Student: The target is 2-hydroxychromene-2-carboxylate isomerase from Pseudomonadota.

Its sequence is: MADNRSDKTLEFFFDFGSPNAYFAYARLPGVLERTGARLVWRPMLLGGVFKATNNQSRALIECAPKREYLWRDMQRFVDRYDIDFQRNDAFPIDTLALMRGAIAYLGTPNFEPYVSAIFRALWVDNRDLSDIHELRSTLTGAGLDVANFEAQIEDETTKQALKDATAAAVSLGIFGAPSFIVDGELFFGQDRLDFVERALVHA

The starting minibinder is: GKEEVKRLKKEYRKKEKENMKIIRKALKETNNNWELELIAMIFVFIFLFIMQSDDPEEQKELYEEMLAVYEEFMKLYKEIMAKR

Predicted complex (target, then binder):
């Protein structure tokens, strides 16, 4: 144990439906290994975040050249970091059940296998997780109990916890995914991970 | 109250399903045009927040926003198709 850098935490706010959140997910192991920081996972519904930041979402909708630039810039990161990625034919993805699953597993040994399986299914394997058979196969392949998952995503406590987590993200000023917090400072975008890493290693 | 929230969820889910069928067709026809995908993502996230709301007035406001985003999607889609 015990890199001196392990004193800091990196909060990672994500929704499975964001390809940029997946890119951040793919890059984070390197950041954590180099810094020794502790990762705190913050599942949230990006739609709730977009509601609170309507002005930014509207500006993006109204600026076609900026939208085109963002797609091209995503490809630069895929190429630079050799990220396994393909577009999902079922996009846009209804992630409500999946994000409820993230909340249900949060803080348990099943959480990281779950997150890994879902991100991979969506952005590497081009799976349609709205198809119950594909979702169940994905869960089984990750060693997860399907009946337990299905019961937990219908649990009212789980549903409320996701609503609370989304509201908390909004109250912190989060306006998109992925977002990161280090020492109370907000960073938005997988393209800011170099600054996040720098913040993690500075006093 | 509670009964109105449930009724609105059912009503709005029906409309969302109709719009999503058209959105998915448009995305396929445009080879997943990036601009359309971004707008469609916003549409989906607004709908998901409707499903989590327990305030009927909030649901109605979000629904109008969802419809406005759909109309922007259709406007851009038609412009793209007119150039073909």
């Amino acid at each position: 144990m015990a890199d001196n850098r392990s004193d800091k935490t990196l909060e990672f706010f994500f929704d499975f439906g964001s390809p940029n959140a997946y890119f951040a997910y793919a890059r984070l192991p390197g950041v954590l290994e180099r810094t020794g920081a502790r990762l705190v996972w913050r599942p949230m519904l990006l739609g709730g975040v977009f509601k609170a930041t309507n002005n930014q979402s509207r500006a993006l909708i109204e600026c076609a050249p900026k939208r085109e630039y963002l797609w091209r810039d995503m490809q630069r990161f895929v190429d630079r970091y050799d990220i396994d990625f393909q577009r999902n034919d079922a996009f846009p993805i209804d992630t409500l059940a999946l994000m409820r699953g993230a909340i249900a597993y949060l803080g348990t040994p099943n959480f990281e296998p779950y997150v890994s399986a879902i991100f991979r299914a969506l952005w590497v394997d081009n799976r349609d997780l709205s198809d119950i058979h594909e979702l169940r196969s994905t869960l089984t392949g990750a060693g997860l109990d399907v009946a337990n998952f299905e019961a937990q995503i219908e649990d009212e406590t789980t549903k409320q916890a996701l609503k609370d987590a989304t509201a908390a993200a909004v109250s912190l000023g989060i306006f998109g995914a992925p977002s990161f917090i280090v020492d109370g400072e907000l960073f938005f975008g997988q393209d800011r991970l170099d600054f996040v890493e720098r913040a993690l290693v500075h006093a | 109250g509670k009964e109105e929230v449930k009724r609105l969820k059912k009503e709005y889910r029906k409309k969302e399903k109709e719009n999503m069928k058209i959105i998915r067709k448009a995305l396929k026809e445009t080879n997943n045009n990036w601009e359309l995908e971004l707008i469609a993502m916003i549409f989906v996230f607004i709908f998901l927040f409707i499903m989590q709301s327990d305030d009927p007035e909030e649901q109605k406001e979000l629904y109008e926003e969802m419809l406005a985003v759909y109309e922007e999607f259709m406007k851009l889609y038609k412009e793209i198709m007119a150039k073909r």

Tutor: All the structures and binding outcomes we discuss are computational predictions, not measurements.

Student: What is the binder mutation Q52E predicted to do to binding?

Tutor: It weakens predicted binding, so the starting design remains the current lead. Position 52 is in the binder's second helix, and the mutation turns a neutral amide into a negatively charged group of nearly the same size. Neither design can be placed reliably on the target, so no particular contact explains the loss.

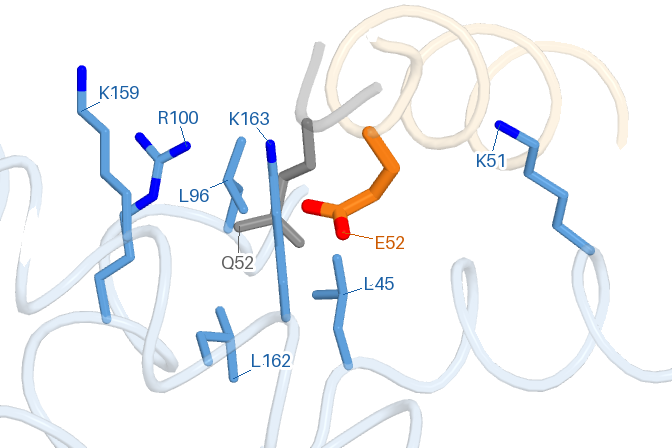
Q52E, with the old side chain in gray, the new one in orange, and target residues including L45, L96, R100 and K163 in blue. The close-ups each come from a single predicted structure, whose polar contacts are dashed; some don't hold up in repeat predictions, and the text doesn't count them.

Student: Would swapping the current lead for the R24E candidate improve our hit against the target?

Tutor: No, it's a predicted setback. This reverses a charge in the binder's first helix, replacing a long, positive arginine with a shorter, negative glutamate. The position may prefer a positive charge, but that is only an inference, since the docking is uncertain with either residue.

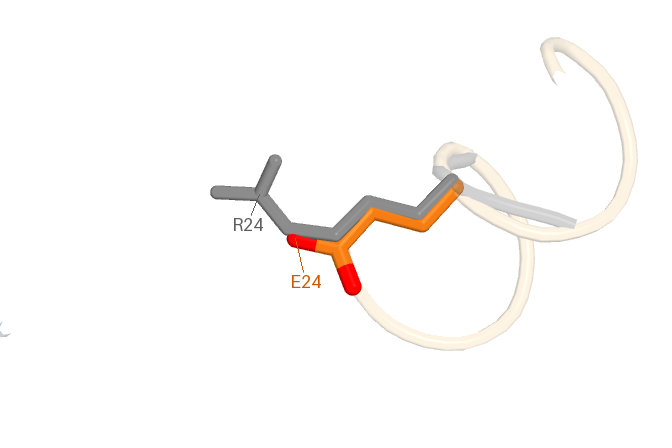
R24E, with the old binder laid onto the new pose and no target residue near enough to draw.

Student: What's the verdict on A40M?

Tutor: Unfavourable, with weaker predicted binding. The binder's A40, in the second helix, has just a methyl group, while methionine is long and flexible. There may be little room for the extra bulk, though neither model is dependable enough to identify a clash.

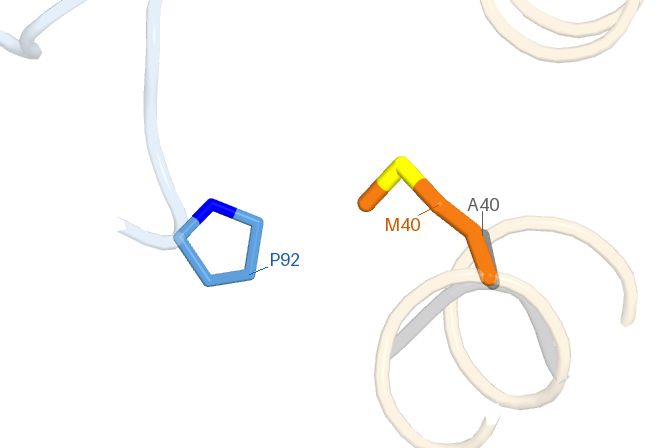
A40M beside target P92, with the old binder laid onto the new pose.

Student: Give me a call on F45Y: keep, cut, or indifferent?

Tutor: Indifferent; computed binding is about flat, and the current lead stays. Tyrosine preserves the aromatic ring at this position in the binder's second helix and adds a hydroxyl at its tip. The shared ring may be why so little changes. How either version sits on the target is unresolved.

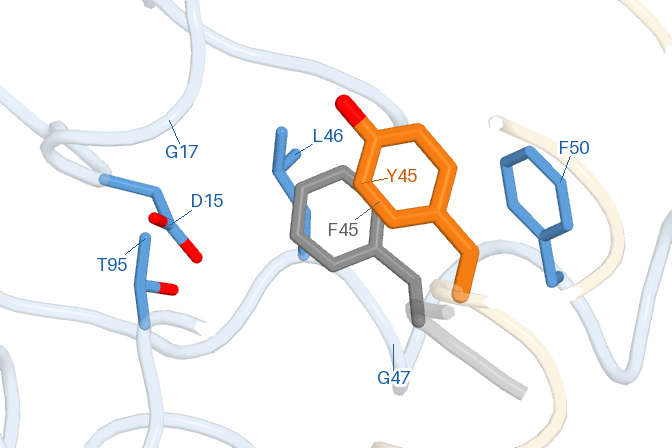
F45Y among target residues including L46, G47, F50 and T95.

Student: What does L62I do to binding in the model?

Tutor: Nothing notable; predicted binding holds steady, and the mutation isn't carried forward. Position 62 lies in the binder's third helix. Leucine and isoleucine are hydrophobic residues of equal size that branch at different points, so the chemical change is modest. The placement on the target stays uncertain.

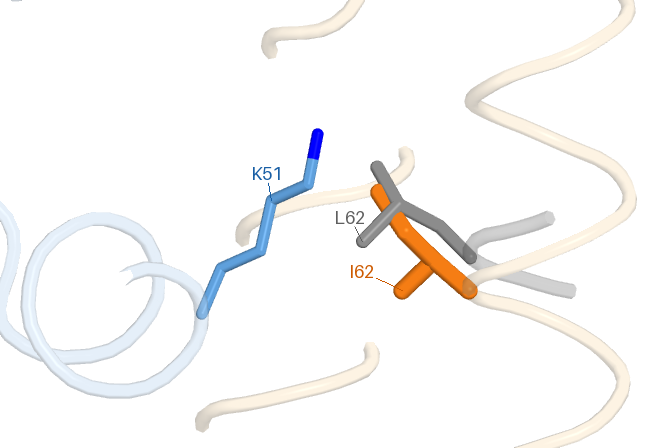
L62I, shown with target K51.

Student: Would the V44Y candidate be an improvement on the current lead?

Tutor: No, the prediction is a setback. A compact, branched valine in the binder's second helix gives way to a much larger ring with a polar tip. Perhaps tyrosine is too big for the site, but there are no trustworthy contacts before or after to confirm it.

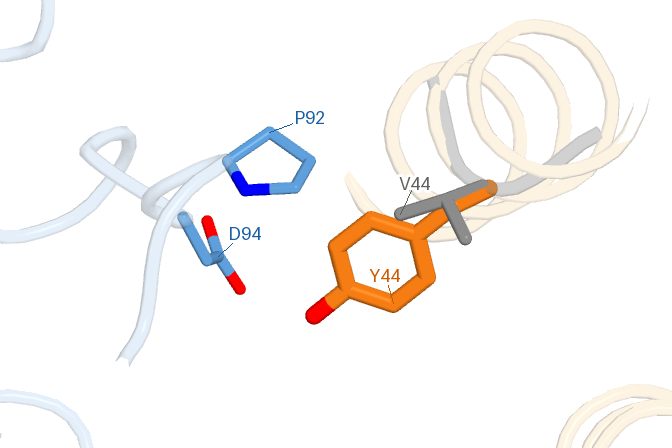
V44Y near target P92 and D94, with the old binder laid onto the new pose.

Student: And the verdict on F45I?

Tutor: Unfavourable: binding is expected to weaken. Isoleucine keeps binder position 45 hydrophobic but trades the flat ring for a smaller, branched shape. With no settled pose, the best clue is that tyrosine is tolerated here, which suggests that hydrophobicity alone is not enough.

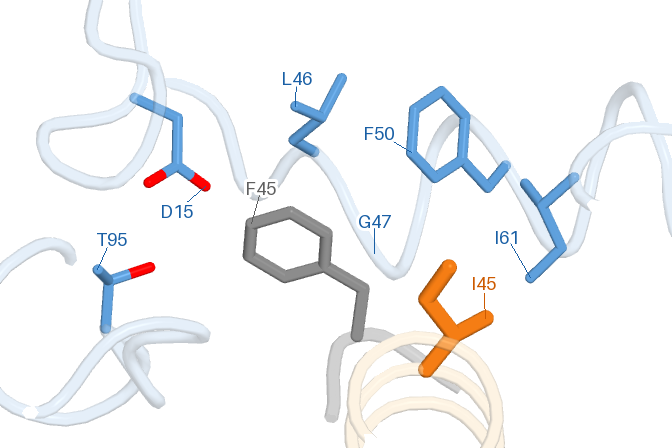
F45I among target residues including L46, G47, F50 and I61.

Student: Keep, cut, or indifferent on A40I?

Tutor: Cut; modelled binding worsens. Like methionine, isoleucine adds bulk at binder position 40, and it also suits a helix less well than alanine. The docking remains unclear, but the two substitutions together suggest a preference for a small side chain.

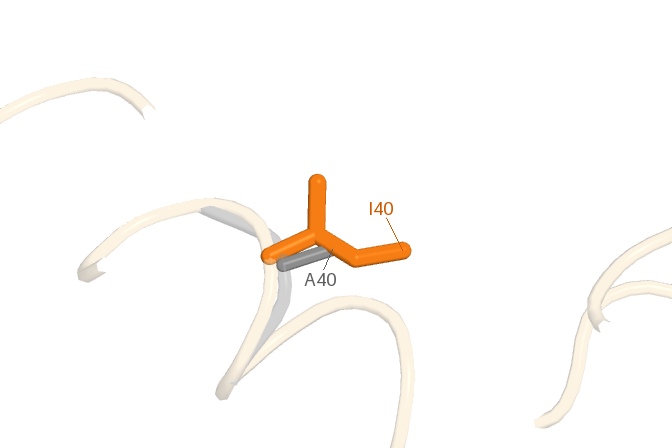
A40I, with the old binder laid onto the new pose and no target residue close enough to show.

Student: What effect is F45V expected to have on binding?

Tutor: It weakens binding in the prediction. Valine removes the ring from binder position 45 and has even less reach than isoleucine. That fits a need for a large aromatic surface, although these models cannot say reliably what the ring touches.

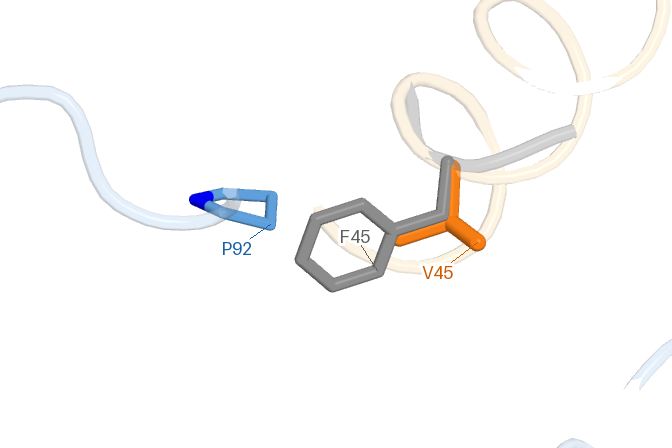
F45V and target P92, with the old binder laid onto the new pose.

Student: Would trading the current lead for the M20S candidate give us a better hit?

Tutor: No, it's computed to be a step back. In the binder's first helix, a long hydrophobic side chain becomes a small polar one that is less inclined to form helices. This could loosen the binder's own fold, but without a credible docking for either design, the cause stays open.

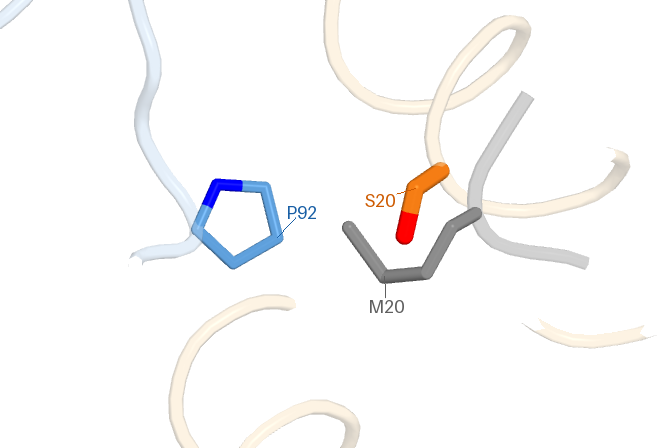
M20S, shown with target P92.

Student: What's the verdict on F45P?

Tutor: Unfavourable, with binding predicted to fall. Proline takes away the aromatic ring, as isoleucine and valine do. It also lacks the backbone NH needed for helical hydrogen bonding, so it may distort the middle of the binder's second helix. The pose is still undetermined, and the starting design is still the current lead.

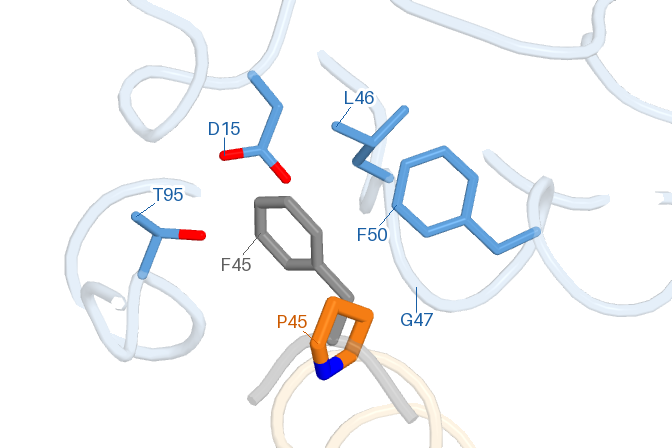
F45P among target residues including L46, G47, F50 and T95.

Student: Give me a call on L48Q: keep, cut, or indifferent?

Tutor: Keep; predicted binding improves greatly, and this candidate becomes the current lead. With leucine at position 48 of its second helix, the binder has no convincing placement. With glutamine, it takes up a defined one, in which its Q48 rests against target L45 and forms a hydrogen bond to target D94.

The likely reason is that this patch of the target is partly hydrophobic and partly charged. Leucine could meet the hydrophobic part but has nothing to offer an aspartate, which is costly to cover without a polar partner. Glutamine is similar in size and serves both needs, with methylene groups for packing and an amide that donates hydrogen bonds.

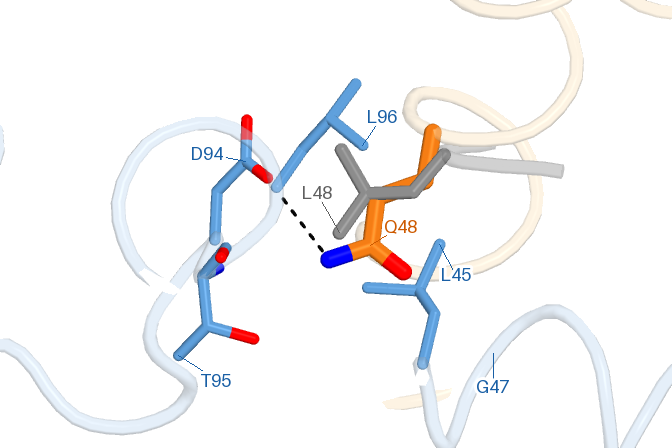
L48Q with target L45, G47, D94, T95 and L96.

Student: With L48Q in place, what does E37D do to predicted binding?

Tutor: It weakens it, so the glutamate stays. The binder's E37, in the second helix, forms salt bridges with target R67 and R87, hydrogen-bonds to target W71, and lies against the rings of W71 and F91. Aspartate retains only the F91 contact, and the binder's W34 also loses touch with target P65.

The charge is unchanged, but aspartate is shorter by a methylene group. Reach therefore seems to be the issue: the carboxylate has to extend far enough from the helix to meet its partners.

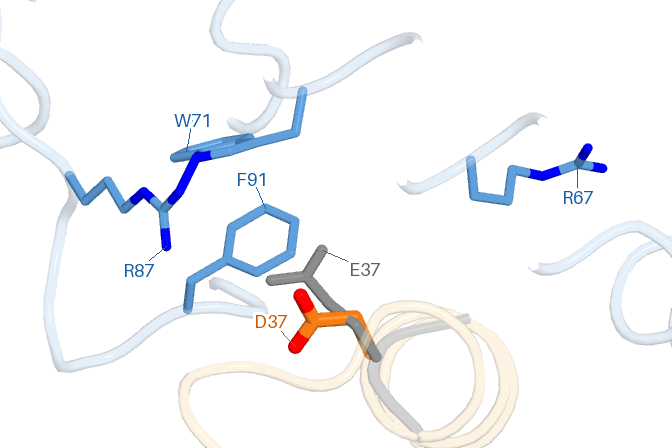
E37D with target R67, W71, R87 and F91.

Student: Would swapping the current lead for its R24P variant improve our hit?

Tutor: No, that's a predicted setback. The binder's R24 leans on target A90 and makes a salt bridge with target D128. Proline gives up that bridge and only grazes target D89 and A90. It may also bend the first helix. The binder's Q48 picks up a contact with target G47, but evidently that doesn't compensate. Glutamate and proline both remove the positive charge at position 24, which suggests that pairing with D128 matters.

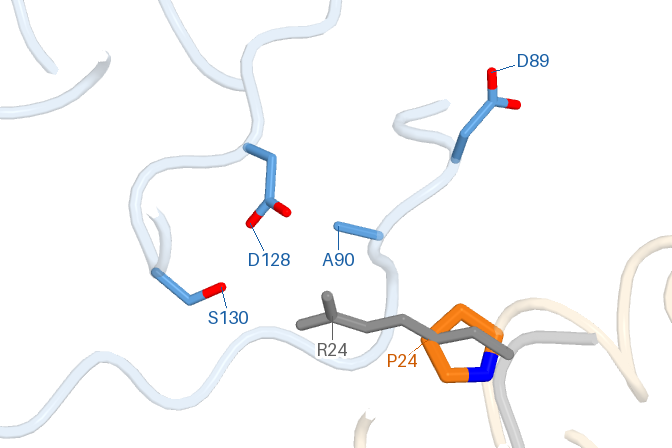
R24P with target D89, A90, D128 and S130.

Student: What's the verdict on W34A?

Tutor: Favourable: modelled binding improves, and the current lead is now W34A/L48Q. Near the start of the binder's second helix, W34 lies against target A64, P65, K66 and R67. Alanine keeps the contacts with A64 and R67, drops those with P65 and K66, and adds target E68.

This stretch of the target is rich in charged residues and may offer no good pocket for a bulky indole. A methyl group plausibly lets the helix settle more comfortably, though the contacts alone don't establish why it does better.

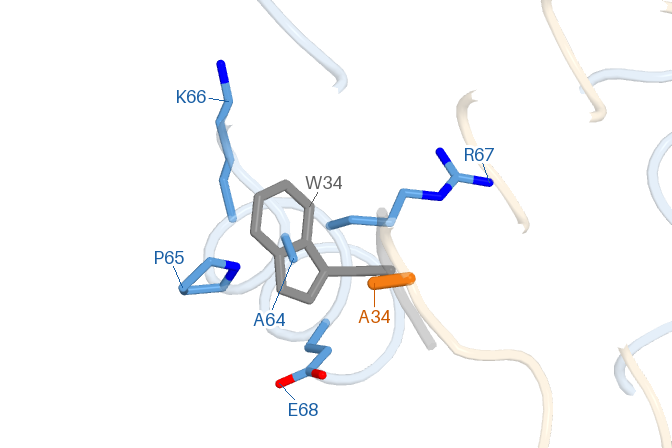
W34A with target A64, P65, K66, R67 and E68.

Student: Your call on F49E: keep, cut, or indifferent?

Tutor: Keep; binding is predicted to improve, so F49E joins the current lead. In the binder's second helix, F49 touches only target K51. Glutamate keeps that contact, nestles against target G47 and G48, and accepts a hydrogen bond from the G48 backbone. Glycines leave their backbone accessible, and a neighbouring lysine should favour a negative charge, so this spot probably suits a carboxylate better than a phenyl ring.

Other binder residues gain contacts too. Q48 now touches target G47, Q52 hydrogen-bonds to target R100, and E58 forms a salt bridge with target K51. The benefit may be spread across this whole network.

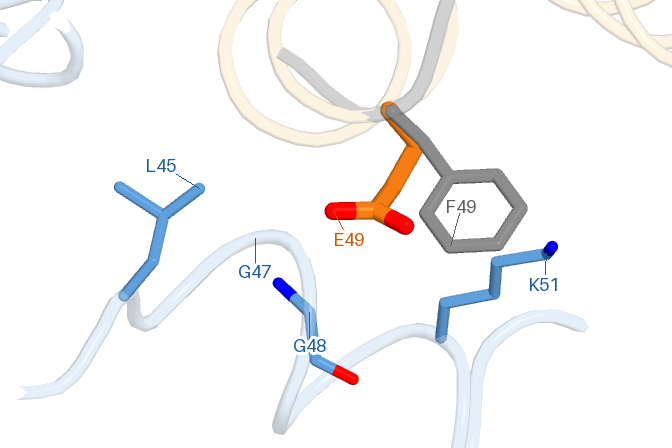
F49E with target L45, G47, G48 and K51.

Student: Which candidate comes out best overall?

Tutor: W34A/L48Q/F49E, which is predicted to bind far better than the starting design and has a confidently modelled interface. L48Q supplies the largest step.

Its sequence is: GKEEVKRLKKEYRKKEKENMKIIRKALKETNNNAELELIAMIFVFIFQEIMQSDDPEEQKELYEEMLAVYEEFMKLYKEIMAKR

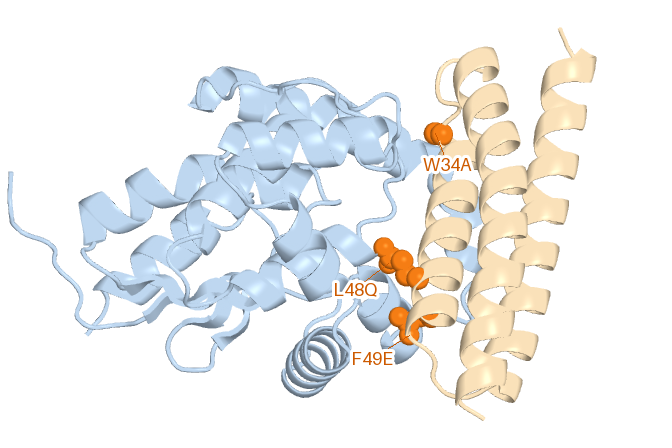
The whole final complex, with the target in pale blue, the binder in pale orange, and the W34A/L48Q/F49E side chains as orange spheres.

Student: So what does this target want from a binder?

Tutor: The predictions favour an interface carried by the binder's second helix, with a hydrophobic middle between well-matched polar groups. On one side, they favour glutamine at 48 to meet target L45 and D94, and glutamate at 49 for the backbone of target G48. Neutral Q52 hydrogen-bonds to target R100, and glutamate there does worse on the starting design, for reasons the contacts don't explain. On the other side, position 37 appears to need glutamate's full length to reach target R67, W71 and R87, while alanine beats tryptophan at 34.

In the middle, the models favour an aromatic ring at binder position 45, where phenylalanine covers target L46, G47 and F50. They prefer compact side chains at 40 and 44, both against target P92. Those preferences come from candidates with uncertain poses, so linking them to these contacts is an inference. The binder's L38, M41, I42 and M51 extend the hydrophobic face, though none is varied here.

Around the edge, binder R24 pairs with target D128, and binder D54, E58 and E72, also unvaried, pair with target K163, K51 and R58 respectively. The predictions argue against losing the positive charge at 24, shortening 37, enlarging 40 or 44, removing the ring at 45, or leaving leucine at 48. They also disfavour serine at 20 and proline at either helical position tried.